Biochemist: A tryptophan set in a helix marks this site on the Rho-GAP domain of Drosophila melanogaster Rho GTPase-activating protein 190. The binder is a nanobody, and both chains are numbered sequentially.

The target sequence is AQFGKLMITSEQGEIPIFLNKCVEFIEKEGLDSEGIYRVPGSRAHVDMLFQRFEEDTNTEIDALDIPVNAVATALKDFFSKRLPPLFSKDIIKELEEIAGSRGVGNSKLNVEVKTDRSCRLIALKSLLQKLPPINFAILKYIFQHFVHVSDNSKLNSMDSKNLAICWWPTLIPIDFTDMGHFEQLRPYLEDIVQTMIDQFPYLF

The starting nanobody is QVQLVESGGGLVQPRGSLRLSCAASGFTDAIDFMSWYRQAPGKEREMVSTIWLARGSTNYSDSVKGRFTISRDNAKNTVYLHMNSLKPEDTAVYYCNAFYGDKQPWGQGTQVTVSS

Predicted structure:
């Protein structure tokens, strides 16, 4: 029941075992899968995967004959439902400020905005360095995977933009007070996640 | 590919209560959050409440905070808006909305009328 806290040492640092097993399976079997992370797997397969892993944390996913999309869906569920948020509320506020909104409600942002991606990239790197080491390792691990998925976009249709669209709500669940505020922020949040894929070597 | 059907609207007296339902069908596992909006005659559609389906966290507009509660029933893919202490200014067509990838499908709406 607490398998989300069980860790394994990877090249990127200490990461949850479930994350490692899902990513290794997808890296092996799923990089050419059309619409991976966009096309949902069946709830029955996702529930079975979690149940089997709760019974035995050494479960090998390829022995379960589970479709790739179900493993991908289970991985998103893991981030949303089983793993504590990787960004604290304070860090999410900094992400909103990096998003560079000149919009309503963000009067704290003292940015002489040059709309320069380089300035946002430097701020993002600094913010990522504020994360707890475990959270940074998890992000590095999953974003390295996203780089591999996007490198195969001609086969799977999931370039960095499509991955960002599908993953930003899972990674950066924001609070908002109205649809106008949300719509002003959304393209910047998508851009932040896309940047973390496209500028992976610099940021991680 | 996601369809939303609202129900539960009606005529209610001031200070009364009403529960709206929004049933989702189709690719519901891909929905990140669902919201209730409302539109009074001659006004723009405004957000009332939002619920993030995976984590369950909720947001409310200032005009309904403390009076309305959004909740969900994952087994039925249904989101509810529990409206208490209703006021005449709550009179509107209430719409359900889902955020699904880069799409925001809407329901057809359900009328709520608060009158004495």
């Amino acid at each position: 029941a607490q398998f989300g806290k069980l860790m394994i040492t990877s090249e990127q640092g200490e990461i949850p075992i479930f994350l490692n097993k899902c990513v290794e399976f997808i890296e092996k079997e799923g990089l050419d899968s059309e619409g991976i992370y966009r096309v949902p797997g069946s709830r029955a397969h996702v529930d079975m995967l979690f149940q089997r892993f709760e019974e035995d944390t050494n479960t090998e996913i390829d022995a379960l004959d589970i479709p790739v999309n179900a493993v991908a869906t289970a991985l998103k569920d893991f981030f949303s439902k089983r793993l504590p948020p990787l960004f604290s509320k304070d860090i999410i506020k900094e992400l909103e400020e990096i998003a560079g909104s000149r919009g309503v409600g963000n009067s704290k942002l003292n940015v002489e905005v040059k709309t320069d991606r380089s300035c946002r990239l430097i701020a993002l790197k600094s913010l990522l360095q504020k994360l707890p080491p475990i959270n940074f390792a998890i992000l590095k691990y999953i974003f390295q995977h996203f780089v591999h998925v996007s490198d195969n976009s001609k086969l799977n249709s999931m370039d960095s933009k499509n991955l960002a669209i599908c993953w930003w709500p899972t990674l950066i669940p924001i609070d908002f007070t109205d649809m106008g505020h949300f719509e002003q922020l959304r393209p910047y949040l998508e851009d932040i996640v896309q940047t973390m894929i496209d500028q992976f070597p610099y940021l991680f | 590919q996601v369809q939303l059907v609202e129900s539960g609207g009606g005529l209610v007296q001031p200070r009364g209560s009403l529960r709206l339902s929004c049933a989702a069908s189709g690719f519901t596992d891909a929905i990140d959050f669902m919201s209730w909006y409302r539109q009074a005659p001659g006004k723009e559609r405004e957000m009332v409440s939002t619920i993030w389906l995976a984590r369950g966290s909720t947001n409310y507009s200032d005009s309904v905070k403390g009076r309305f509660t959004i909740s969900r029933d994952n087994a039925k893919n249904t989101v509810y808006l529990h409206m208490n202490s209703l006021k005449p200014e709550d009179t509107a067509v209430y719409y359900c909305n889902a955020f699904y990838g880069d799409k925001q499908p809407w329901g057809q709406g359900t009328q709520v009328t608060v009158s004495s």

Structural biologist: That tryptophan is the target's Trp168, near Pro169 and Phe182. Every structure and binding outcome here is computed, not measured.

Biochemist: What does Trp52→Phe do in the binder's CDR2, where the tryptophan rests against target Pro169 and Pro173?

Structural biologist: It underperforms the starting design in silico, with no reliable placement on the target. Prolines stack well on aromatic faces, and the smaller ring may not span both.

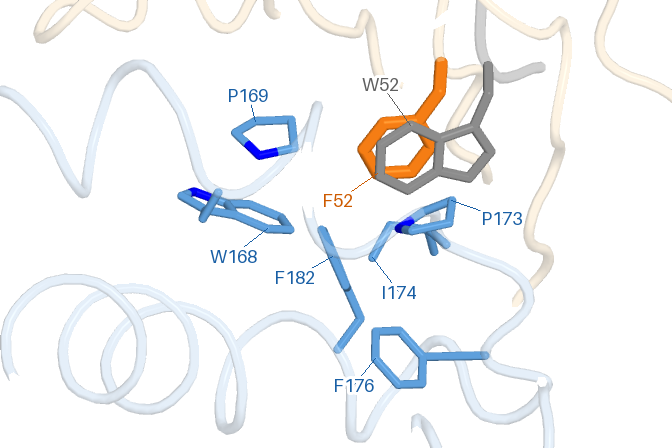
Trp52→Phe near target Pro169 and Pro173, with the old side chain gray, the new one orange and target residues blue. These views use one predicted model apiece and draw its polar contacts as dashes; some don't hold up in repeat predictions, and the text doesn't count them.

Biochemist: In CDR1, Asp29 lies against target Arg43 and forms a salt bridge with it. What about Asp29→Pro?

Structural biologist: The calculation disfavors it and leaves the pose uncertain. Proline removes the charge and constrains the backbone, and either could matter.

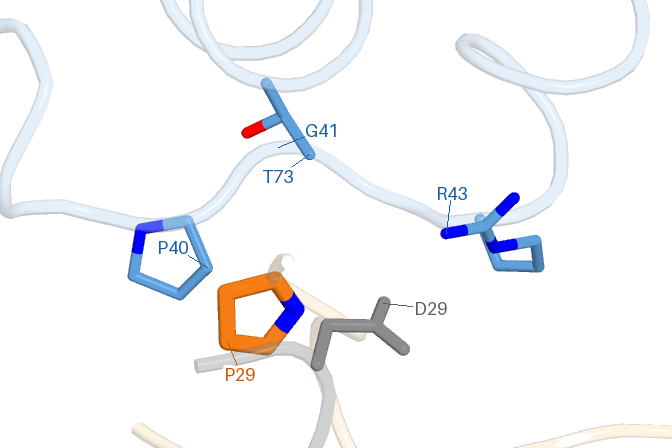
Asp29→Pro near target Pro40 and Arg43.

Biochemist: Arg55, in CDR2, hydrogen-bonds to the backbone of target Phe79 and Ser80 and touches Ser80 and Pro85. How does Arg55→Gln fare?

Structural biologist: It scores below the starting design, without a dependable pose. Glutamine can donate hydrogen bonds, but may lack the necessary reach or charge.

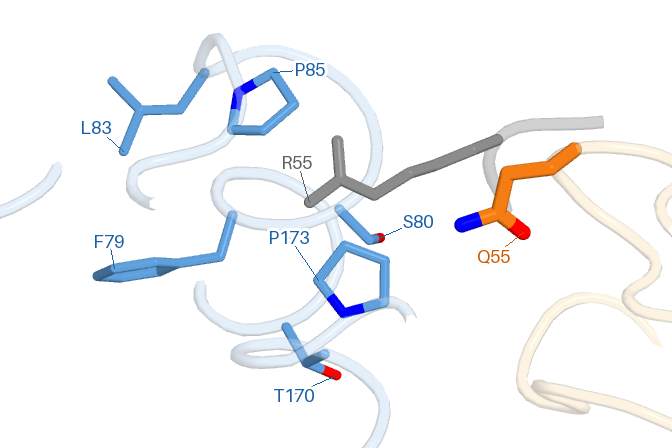
Arg55→Gln near target Phe79, Ser80 and Pro85.

Biochemist: And Arg55→Pro, replacing the same backbone-binding arginine?

Structural biologist: That variant is less likely to bind, by the model, and its placement is unresolved. Proline has no hydrogen-bond donor to offer the target's backbone.

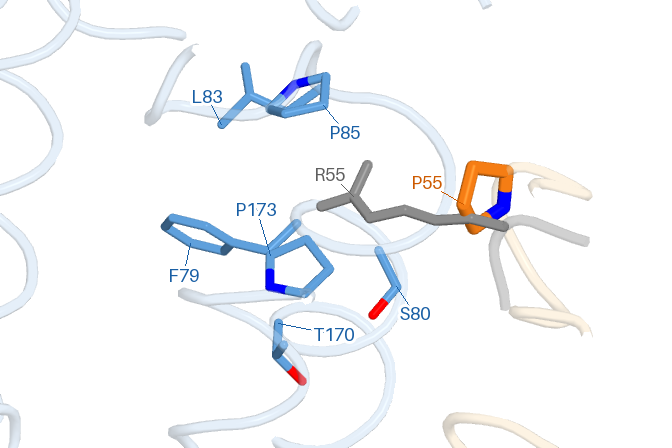
Arg55→Pro beside target Phe79, Ser80 and Pro85.

Biochemist: What about Arg55→Thr, putting a hydroxyl there?

Structural biologist: It also underperforms in silico, with no trustworthy pose. All three replacements are shorter and neutral, suggesting that length, positive charge or both matter here.

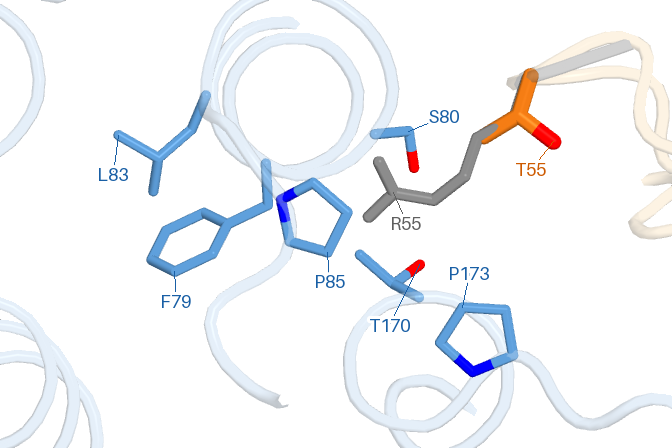
Arg55→Thr laid onto the earlier design's pose, near target Phe79 and Ser80.

Biochemist: Asp102, in CDR3, only grazes target Ile165. What follows from Asp102→Phe?

Structural biologist: The variant scores below the starting design and cannot be placed with confidence. So slight an original contact does not explain the loss.

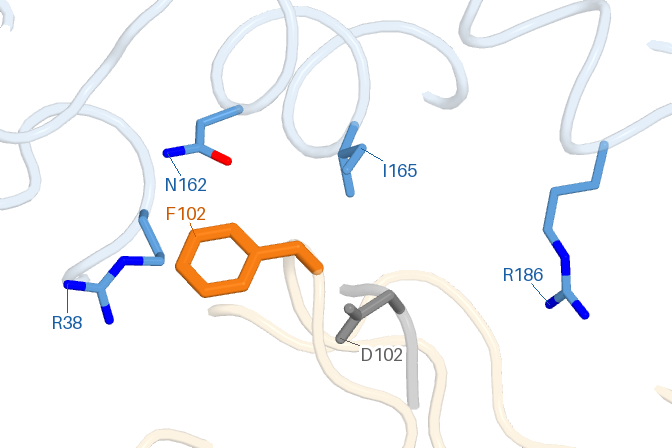
Asp102→Phe near target Ile165 and Arg186.

Biochemist: Phe33, in CDR1, meets target Phe176 and Phe182. How about Phe33→Tyr?

Structural biologist: The calculation disfavors it and settles on no convincing arrangement. The added hydroxyl may be hard to accommodate among nonpolar rings.

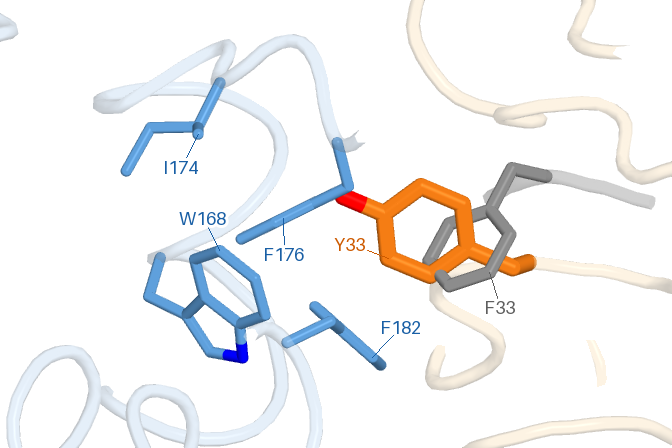
Phe33→Tyr near target Phe176 and Phe182.

Biochemist: Asn59, in CDR2, brushes target Ile174, Asp175 and Phe176. What does Asn59→Asp do?

Structural biologist: By the model, binding becomes less likely, and the pose is uncertain. A negative charge may sit poorly beside Asp175 and those hydrophobic side chains.

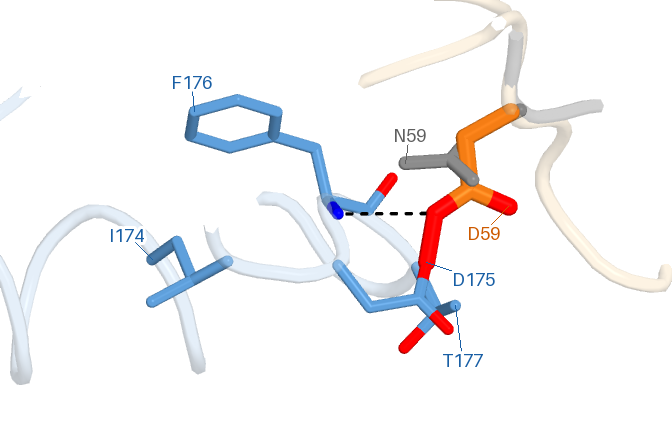
Asn59→Asp near target Ile174, Asp175 and Phe176.

Biochemist: What about Asp29→Glu, lengthening the residue paired with target Arg43?

Structural biologist: It outperforms the starting design in silico and becomes the working design. Glu29 keeps the salt bridge and now lies against target Pro40 instead of Arg43, while framework Met47 loses contact with target Asp178. The extra methylene plausibly lets it hold the charge pair while reaching the proline.

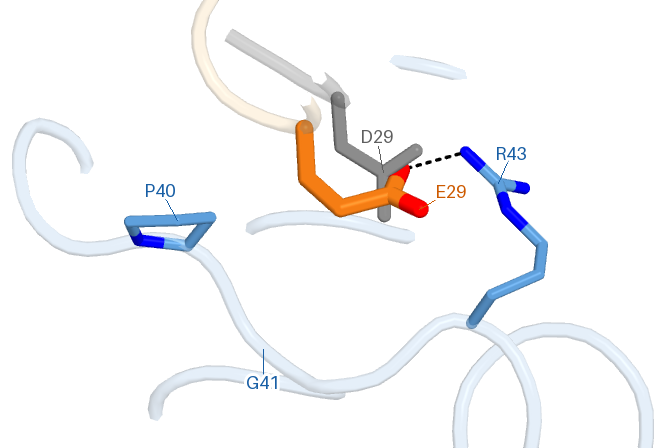
Asp29→Glu near target Pro40 and Arg43.

Biochemist: Thr50, in CDR2, touches target Phe176. How does Thr50→Leu compare?

Structural biologist: It scores far above the working design and is carried forward with Glu29. The pose shifts, and Leu50 meets target Met179 and Phe182. Binder Phe33 trades Phe176 for Trp168 and Pro169, and binder Phe27 gains target Val39. Framework Tyr37 and Met47 lose target Met179 and Thr177, respectively. A larger, nonpolar side chain probably suits this hydrophobic patch, though the gain may come from the whole rearrangement.

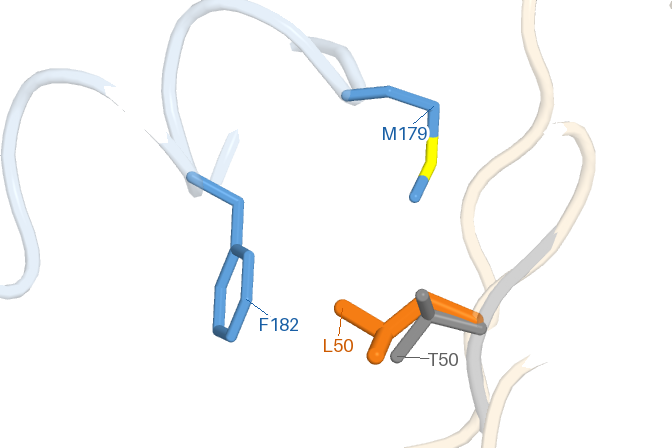
Thr50→Leu near target Met179 and Phe182, with the old binder laid onto the new pose.

Biochemist: With Phe33 now against target Trp168, Pro169 and Phe182, what does Phe33→Asn do?

Structural biologist: The calculation strongly disfavors it, and no reliable pose emerges. A small polar amide is presumably a poor substitute for a ring nestled among three other rings.

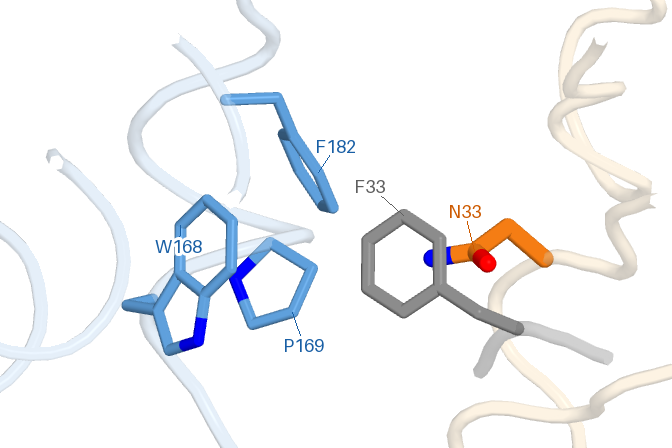
Phe33→Asn near target Trp168, Pro169 and Phe182.

Biochemist: Phe99, in CDR3, lies against target Phe182 and Arg186. And Phe99→Gln?

Structural biologist: That variant is far less likely to bind, by the model. In a shifted pose, Gln99 touches Pro169 and hydrogen-bonds to Arg186, but leaves Phe182. Binder Asn59 gains a hydrogen bond to target Asp175, while Phe27, Glu29 and Leu50 lose their nonpolar contacts with target Val39, Pro40 and Met179. The new interactions apparently cannot make up for the ring and the lost packing.

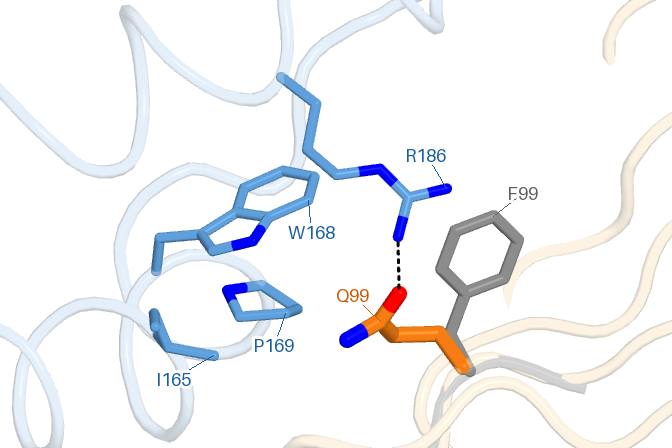
Phe99→Gln near target Pro169 and Arg186, with the old binder laid onto the new pose.

Biochemist: What about Phe99→Leu, a nonpolar replacement for that ring against Phe182 and Arg186?

Structural biologist: It underperforms in silico by a wide margin. Leu99 keeps Arg186 but loses Phe182. Binder Asp102 gains target Ile165, but Trp52 loses Ile174, Tyr100 loses Arg38, and Arg55 loses a salt bridge that the working design makes with Asp175. Both replacements at 99 give up Phe182, suggesting that the flat aromatic ring matters beyond hydrophobicity alone.

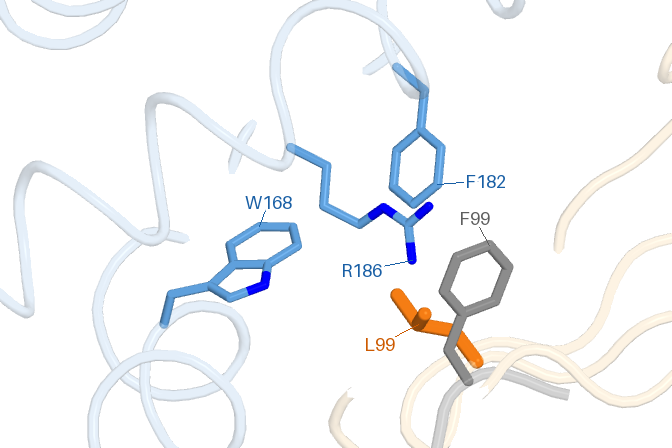
Phe99→Leu near target Phe182 and Arg186.

Biochemist: Asn59 now skims the target from Phe176 through Met179. How does Asn59→Leu fare?

Structural biologist: The calculation favors it, so Leu59 joins the working design. It makes fuller contact with target Phe176, Asp178, Met179 and Phe182, although Leu50 gives up Met179. Leucine is close to asparagine in shape but nonpolar, which likely suits this mostly greasy surface.

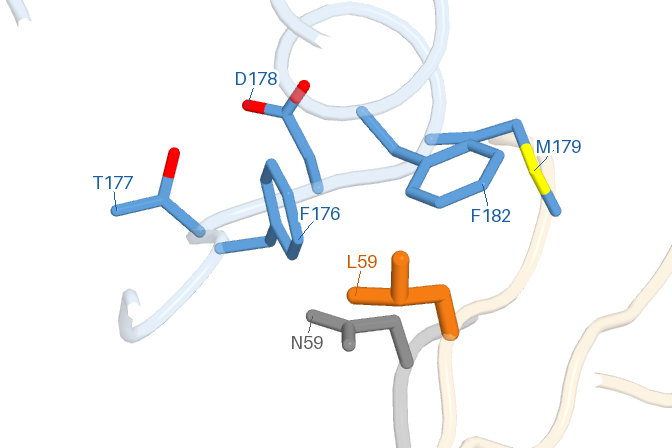
Asn59→Leu near target Phe176, Asp178, Met179 and Phe182.

Biochemist: And Phe33→Ser, replacing the ring that meets target Trp168, Pro169 and Phe182?

Structural biologist: It scores far below the working design, with no dependable placement. Serine probably leaves that space unfilled. Taken with tyrosine and asparagine, it suggests a need for both bulk and a fully nonpolar side chain.

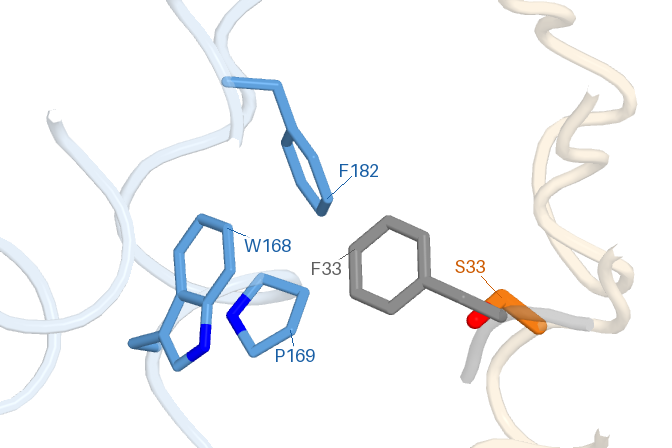
Phe33→Ser near target Trp168, Pro169 and Phe182.

Biochemist: Leu59 touches target Phe176, Asp178, Met179 and Phe182. What does Leu59→Phe do?

Structural biologist: It underperforms in silico, so leucine stays. Phe59 retains Phe176 and Asp178 but loses Met179 and Phe182. The rigid ring may not fit where branched leucine does.

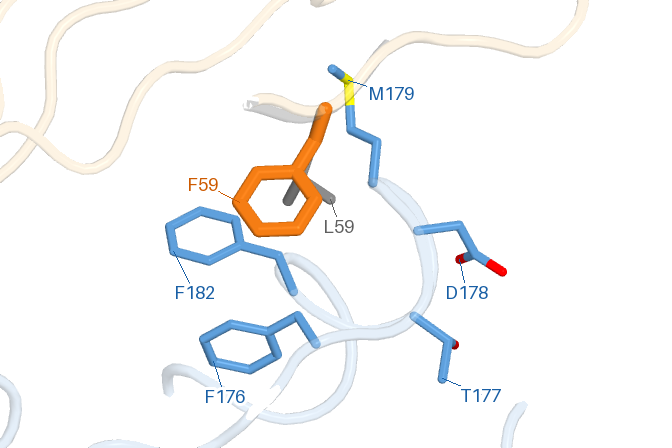
Leu59→Phe near target Phe176, Asp178, Met179 and Phe182.

Biochemist: Which design comes out best overall?

Structural biologist: The one carrying Asp29→Glu, Thr50→Leu and Asn59→Leu. It scores far above the start, and its interface is predicted with confidence.

Its sequence is QVQLVESGGGLVQPRGSLRLSCAASGFTEAIDFMSWYRQAPGKEREMVSLIWLARGSTLYSDSVKGRFTISRDNAKNTVYLHMNSLKPEDTAVYYCNAFYGDKQPWGQGTQVTVSS

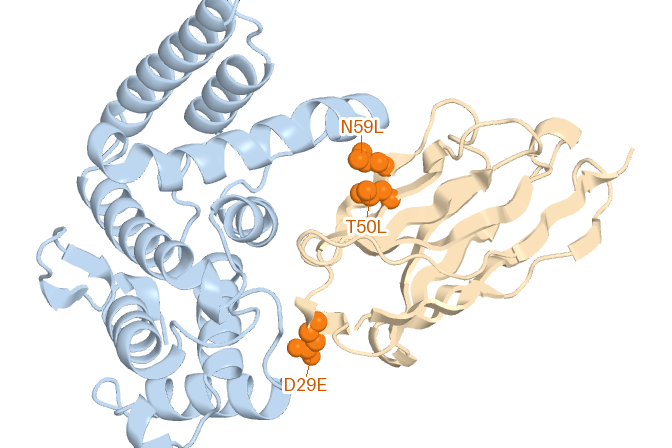
The whole final complex, with the target pale blue, the binder pale orange and side chains that differ from the start as orange spheres.

Biochemist: So what does this target want from a binder?

Structural biologist: The predictions favor a hydrophobic core around target Phe182, which binder Phe33, Leu50, Leu59 and Phe99 all touch. They prefer phenylalanine at 33, also meeting Trp168 and Pro169, and at 99, also meeting Arg186. Leucine suits 50 and 59, while tryptophan at 52 covers target Pro169, Pro173, Ile174 and Phe176.

Around that core, they favor long charged side chains: Glu29 paired with target Arg43, and Arg55 with target Asp175, although the replacements at 55 were compared only in the starting pose.

They argue against polar side chains at 33, giving up the ring at 99, shrinking 52 or 55, proline at 29, aspartate at 59, and phenylalanine at 59 or 102. By the model, added hydrophobic bulk helps only where its shape fits.